# Side-chain swaps in a minibinder against a CopG-family protein

The target is a ribbon-helix-helix protein of the CopG family from Eubacteriales, possibly a single domain of it. Its site is mostly helical, running from P50 to A101, with hydrophobic side chains flanked by polar and charged ones.

Target sequence: MSKTERIALRLSPEELANLEQAAALSGMSRSNYLRMLIRGYLPRRTPPEPFQEAIKELRDISGNMAQIAGTAQVQGAIDAQKYSTTVQRLFAEILTLERAAMLPEKI

The starting binder has three helices and 93 residues: DDDDEDEFKYLKYLIEVAIEYLEERLEEIPDDISEFREILRLLITILKVLLEVIVAKADDDDDDDDIDDELQGQLEEILILIIKIIAKVVSSN

Predicted starting complex, target first:
């Protein structure tokens, strides 16, 4: 989890250009792209339009929830079992999104 | 009584685990801004608000006043909408 070690690497101009292009197409920095390769994965391309659309929708949702929490004390019964089921579904979708969008193909 | 307390404990646990996982994944994403990183940040924010609601409700378990059914329904619908948003992104990959 903690990233405390450093390495230094010299690359030919062609090697650097290839790394920069591959990282950009995958939507990550050069450091993260290399880190994925060291872990034995080949990063996938990130399709930008669906992600940008989702970001817009999630920003709207985040603003609504923050306002609700900030302006009203929430009282009453919460169906904890129904919320637990929904949170589990959400977590499963997040893991699927990670595989589809960010988790590289194993080499 | 014990069943209700256990259900809230489990819900709180699920939300806390989800937040911790997402924060750890956010640390693995590059310093450059990426769309996936922004999605994770937004999800963490949403889950923290939900956690605040759950914790506040647990502190008020002596007070059984009904929350506006409309407000509770809005929070649940928002979570379902988030699931649909993520599924849409997954299916377009």
């Amino acid at each position: 989890m903690s990233k405390t070690e450093r390495i230094a690497l010299r690359l030919s101009p062609e090697e650097l250009a290839n790394l920069e292009q591959a990282a950009a197409l995958s939507g990550m920095s050069r450091s993260n792209y290399l880190r994925m390769l060291i872990r034995g994965y080949l990063p996938r391309r990130t399709p930008p339009e669906p992600f940008q659309e989702a970001i817009k929708e999630l920003r709207d949702i985040s603003g609504n929830m923050a306002q609700i929490a900030g302006t009203a004390q929430v009282q009453g019964a919460i169906d904890a079992q129904k919320y637990s089921t929904t949170v589990q579904r959400l977590f499963a979708e997040i893991l699927t999104l990670e595989r589809a969008a960010m988790l590289p193909e194993k080499i | 009584d014990d069943d209700d307390e256990d259900e809230f404990k489990y819900l709180k646990y699920l939300i806390e685990v989800a937040i911790e996982y997402l924060e750890e994944r956010l640390e693995e994403i590059p310093d450059d801004i990426s769309e996936f990183r922004e999605i994770l940040r937004l999800l963490i924010t949403i889950l923290k608000v939900l956690l605040e609601v759950i914790v506040a409700k647990a502190d008020d378990d002596d007070d059984d006043d009904d929350i506006d059914d409309e407000l509770q329904g809005q929070l649940e619908e928002i979570l379902i909408l988030i699931i649909k948003i993520i599924a849409k992104v997954v299916s377009s990959n």

Every structure and effect on binding here is computed, not measured. Each step makes one swap in the reference, the best design so far, which changes only when a swap improves on it. Residues belong to the binder unless assigned to the target.

## Step 1

What does I82→V do in helix 3?

Predicted binding is unchanged. Valine, like isoleucine, packs against target L58 and I61, so a slightly smaller hydrophobic side chain seems sufficient.

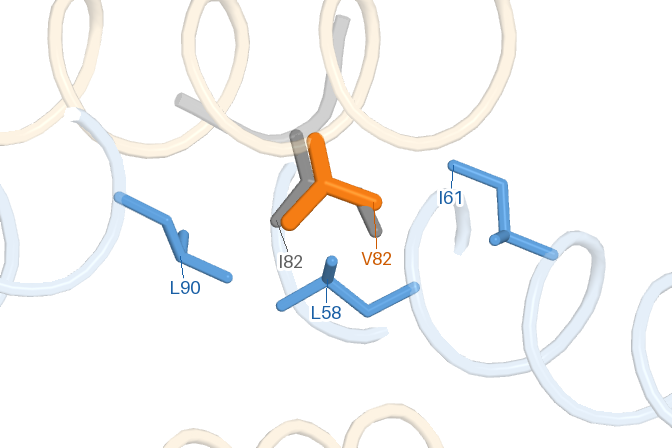
I82→V beside target L58, I61 and L90, with the old side chain gray, the new one orange and target residues blue. These views use one predicted model apiece and draw its polar contacts as dashes; the description keeps to bonds found in a majority of the models.

## Step 2

How does I15→T fare in helix 1?

It reduces predicted binding. I15 rests against target V87, whereas the variant has no reliable placement. Smaller, more polar threonine probably suits this hydrophobic spot less well.

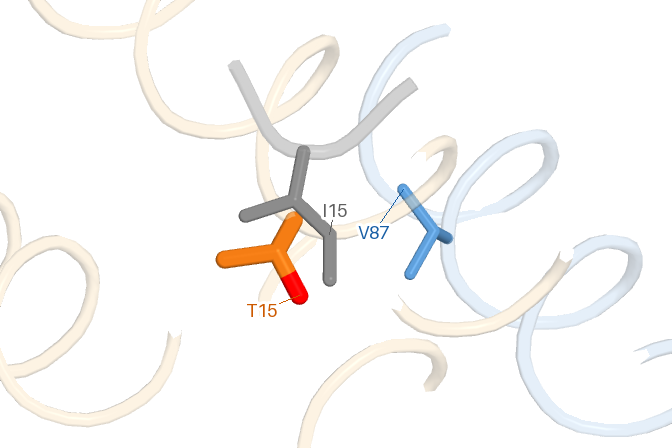
I15→T overlaid on the reference pose, near target V87.

## Step 3

What follows from L42→F in helix 2?

Predicted binding is reduced. Leucine fits among target I55, L58 and R59. The variant cannot be placed with confidence, perhaps because a rigid ring crowds that space.

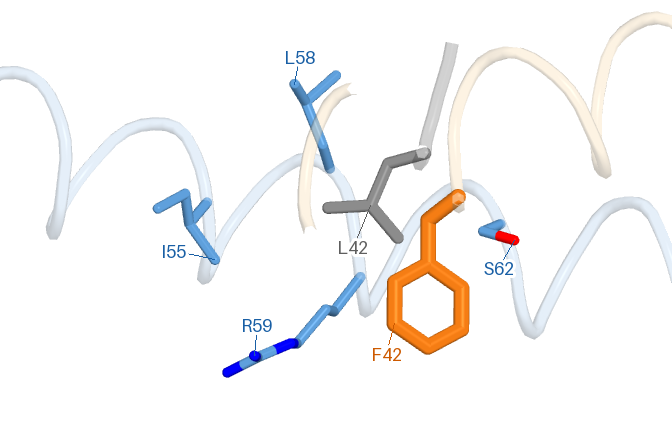
L42→F overlaid on the reference pose, with target I55, L58, R59 and S62.

## Step 4

Does E7→H in helix 1 matter?

Predicted binding holds steady. Glutamate only grazes target A80, Q81 and S84, while histidine packs against the first two. Losses elsewhere, including the salt bridge from E76 to target K82, may offset this.

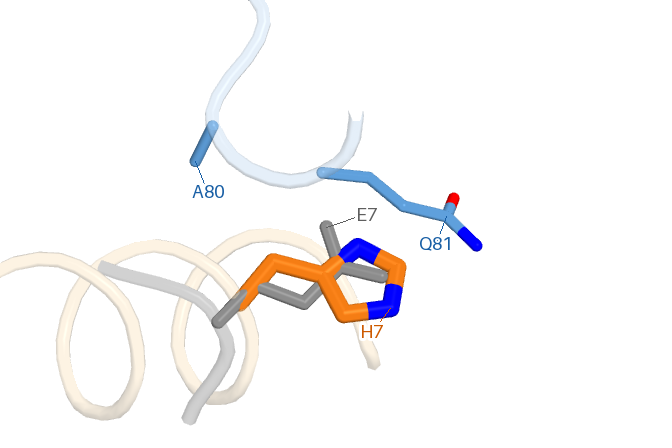
E7→H beside target A80 and Q81.

## Step 5

What happens with N93→M, the last residue?

Predicted binding improves, and this becomes the reference. Asparagine touches target P47 and A100 and hydrogen-bonds to the latter's backbone. Methionine instead lies against target F51, A100 and A101. Covering this nonpolar patch with a flexible hydrophobic chain plausibly outweighs the lost bond.

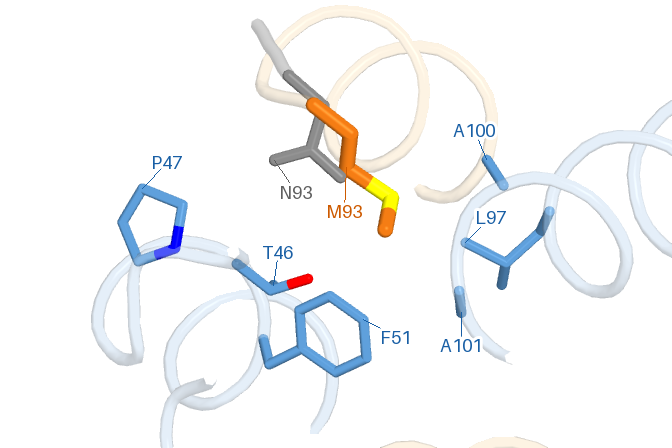
N93→M with target P47, F51, A100 and A101.

## Step 6

What is the effect of L47→K in helix 2?

Predicted binding is greatly reduced, and the pose becomes uncertain. L47 only brushes target L90, so lost contact explains little. Lysine may bury a charge or disturb the binder's own core.

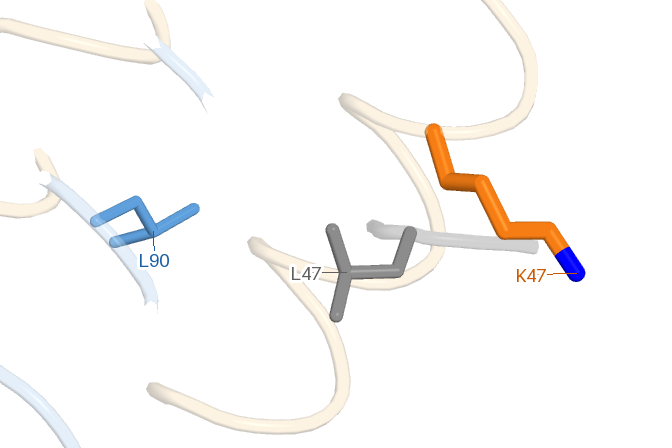
L47→K overlaid on the reference pose, near target L90.

## Step 7

How does A87→D fare in helix 3?

It leaves predicted binding unchanged. Alanine hardly reaches target E93, and aspartate puts a like charge near it. Water may screen the repulsion at this peripheral position.

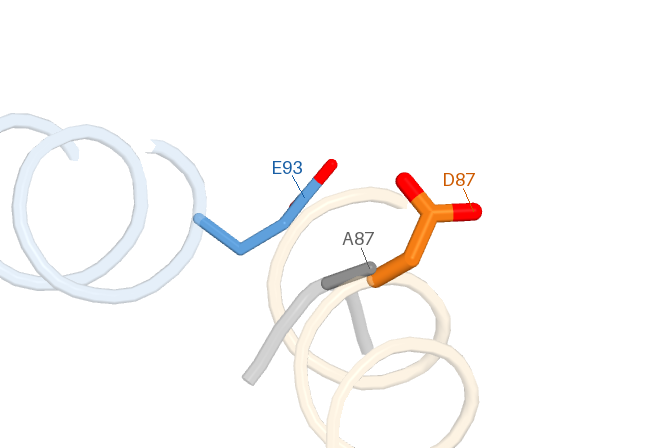
A87→D beside target E93.

## Step 8

What does L14→F do in helix 1?

Predicted binding stays level. Leucine contacts target S84 and Q88, while phenylalanine contacts target V87, Q88 and F91. There appears to be room for a ring, without net benefit.

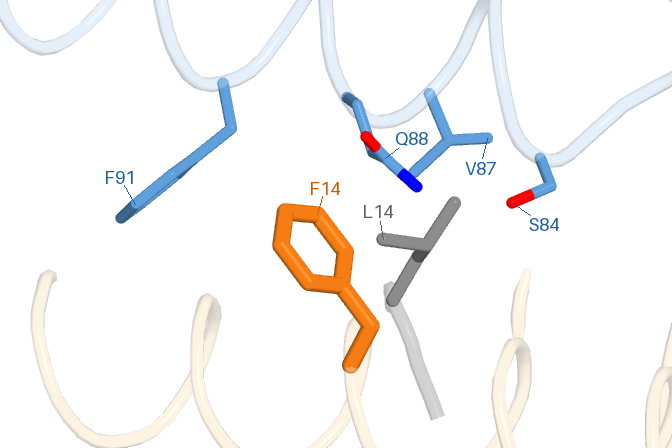
L14→F with target S84, V87, Q88 and F91.

## Step 9

What follows from I82→R in helix 3?

A large reduction in predicted binding results. I82 now sits among target L58, I61 and L90, and the arginine variant has no dependable pose. Since valine is tolerated, the likely problem is a long, charged side chain in a hydrophobic pocket.

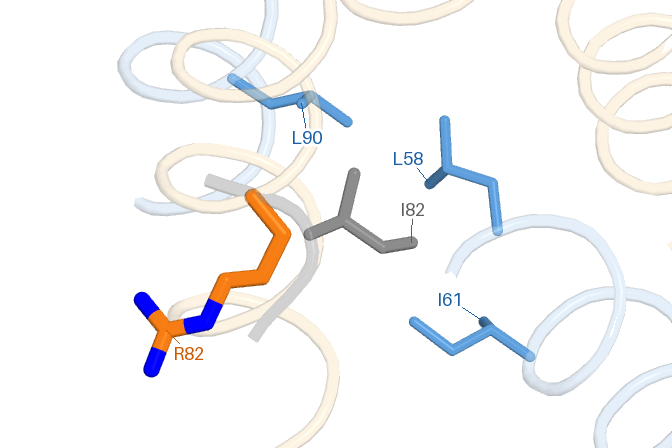
I82→R overlaid on the reference pose, with target L58, I61 and L90.

## Step 10

Does I33→K, in the loop after helix 1, matter?

Predicted binding is unchanged. Isoleucine touches target M28 and M36. Lysine instead meets target M102 and hydrogen-bonds to the backbone of target A101, apparently an even trade.

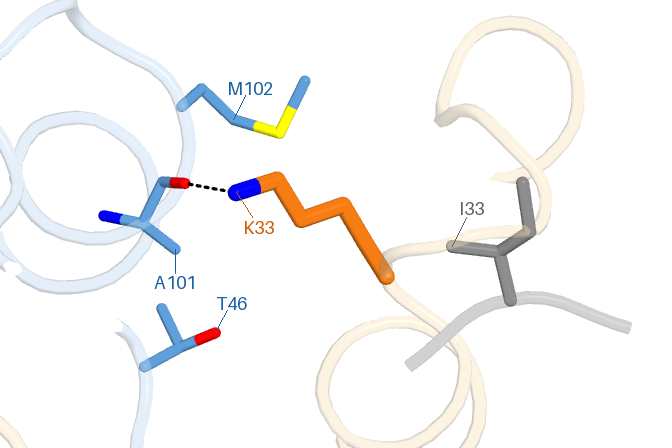
I33→K near target T46, A101 and M102, with the old binder overlaid on the new pose.

## Step 11

What happens with L71→F in helix 3?

There is no appreciable change in predicted binding. Leucine leans on target V74, and phenylalanine on target T71 and Q75. This edge seems to accept either hydrophobic shape.

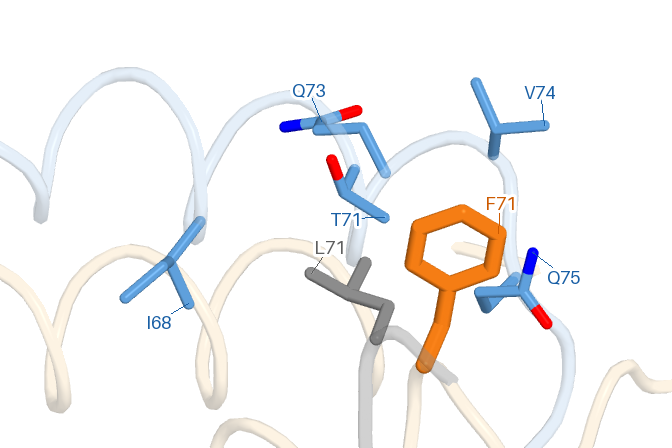
L71→F with target T71, V74 and Q75.

## Step 12

What is the effect of D60→Q, in the loop after helix 2?

Predicted binding is improved, making this the new reference. Aspartate has no lasting target contact and glutamine merely grazes target G76, so direct contacts do not explain the gain. Removing a charge from this very acidic loop may help it settle: D68 gains a backbone hydrogen bond with target A77, although other contacts come and go.

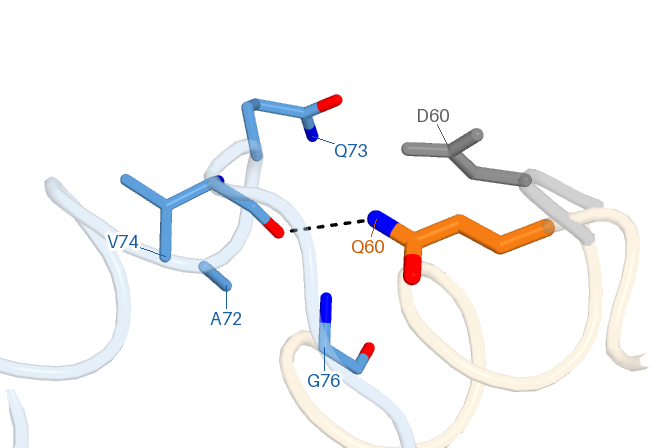
D60→Q near target A72, Q73, V74 and G76.

## Step 13

How does D32→N fare in the loop after helix 1?

Predicted binding holds steady. Aspartate touches target M28 and hydrogen-bonds to target S29 and N32, while asparagine keeps no stable contact. These bonds evidently contribute little, perhaps because water can replace them.

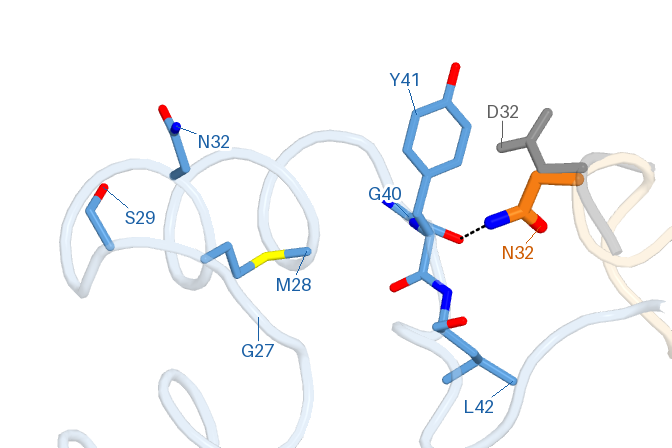
D32→N with target M28, S29 and N32.

## Step 14

What does E76→K do in helix 3?

Predicted binding is unchanged, though the pose differs. Glutamate packs against target K82 and Y83 and forms a salt bridge with the former; lysine finds no steady partner. The bridge looks dispensable, but the altered pose clouds the comparison.

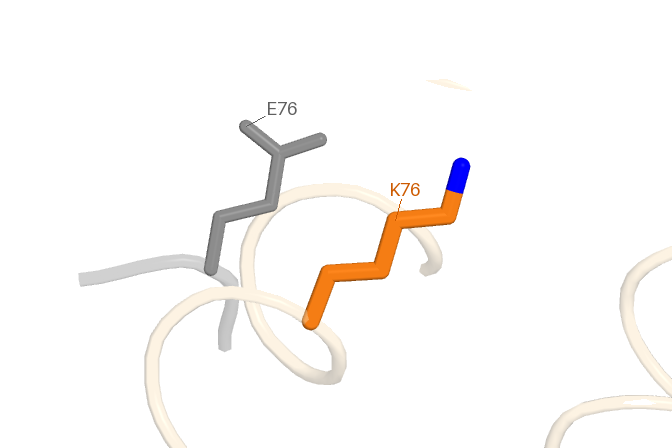
E76→K with the old binder overlaid on the new pose and no target residue close enough to draw.

## Step 15

What follows from V89→A in helix 3?

It greatly reduces predicted binding. Valine packs against target F51 and L97, and the variant has no convincing placement. Alanine is probably too small to fill this hydrophobic space.

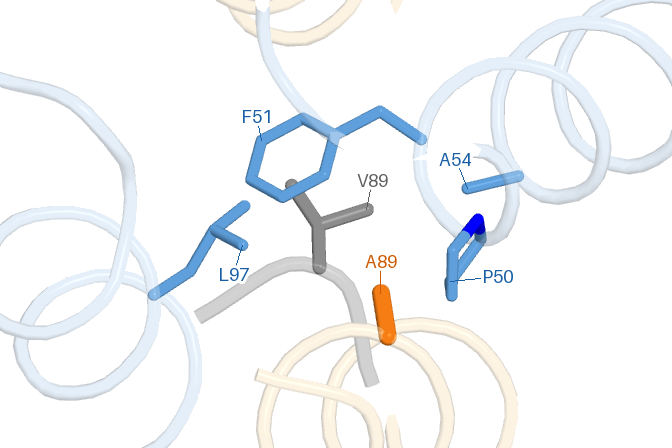
V89→A overlaid on the reference pose, with target P50, F51, A54 and L97.

## Step 16

What happens with V53→N in helix 2?

Predicted binding is sharply reduced, and no clear pose emerges. Valine sits against target A69, whose methyl group offers an amide no hydrogen bond. Burying a polar group there is a likely cost.

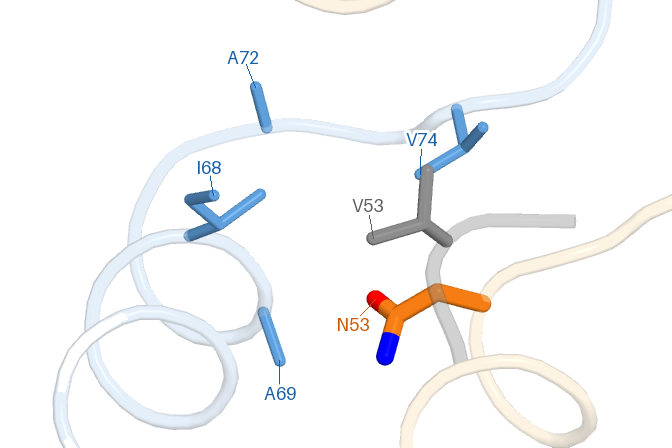
V53→N overlaid on the reference pose, with target I68, A69, A72 and V74.

## Step 17

Does L22→I in helix 1 matter?

Predicted binding is reduced. Both isomers contact target I94, so the local contact does not explain it. Branching nearer the backbone may shift helix packing; farther away, Q72 loses hydrogen bonds to target Y83 and the backbone of target D79.

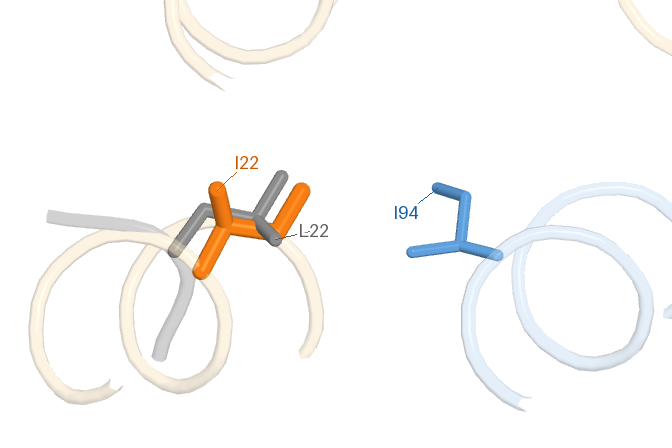
L22→I beside target I94.

## Step 18

What is the effect of L79→T in helix 3?

Predicted binding improves, and the swap is kept. Leucine packs against target Y83 and T86. Threonine retains both, adds target L90 and hydrogen-bonds to target Y83, which L50 and I54 now also touch. A small polar residue probably works here because its hydroxyl has a partner.

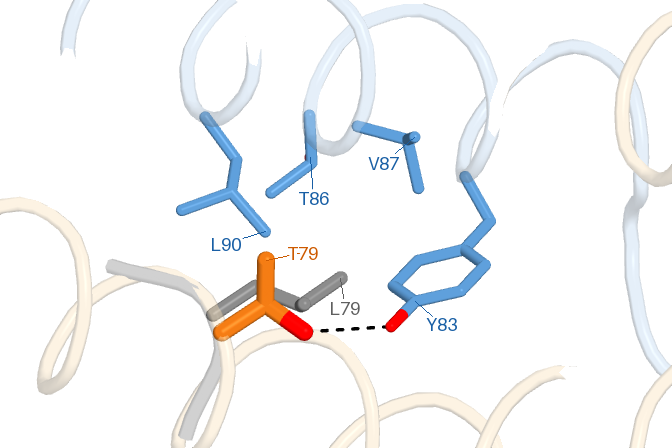
L79→T with target Y83, T86, V87 and L90.

## What this target wants

The best design combines N93→M, D60→Q and L79→T. Its predicted binding is greatly improved over the start, and its modelled interface is confident.

Final sequence: DDDDEDEFKYLKYLIEVAIEYLEERLEEIPDDISEFREILRLLITILKVLLEVIVAKADQDDDDDDIDDELQGQLEEITILIIKIIAKVVSSM

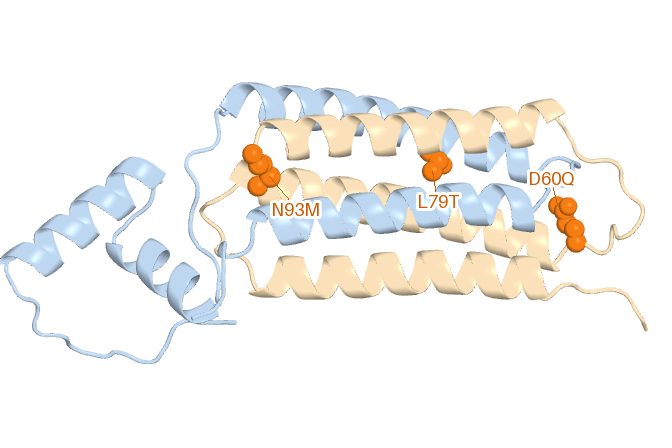
The final complex, with the target pale blue, the binder pale orange and side chains that differ from the start as orange spheres.

The predictions favor well-fitted hydrophobic side chains at the heart of the interface: leucine at binder position 42 against target I55 and L58, valine at 53 against target A69, isoleucine or valine at 82 against target I61, and valine at 89 against target F51 and L97. They also favor keeping I15, L22 and L47, though these may partly support the binder's own fold.

Around that core, they favor methionine at 93 over target F51, A100 and A101, threonine at 79 bonding to target Y83, and glutamine over aspartate at 60. Positions 7, 14, 32, 33, 71, 76 and 87 each tolerate the swap tried.

The models argue against positive charge at 47 or 82, polar replacements at 15 or 53, a ring at 42, branching near the backbone at 22, and shrinking 89 to alanine.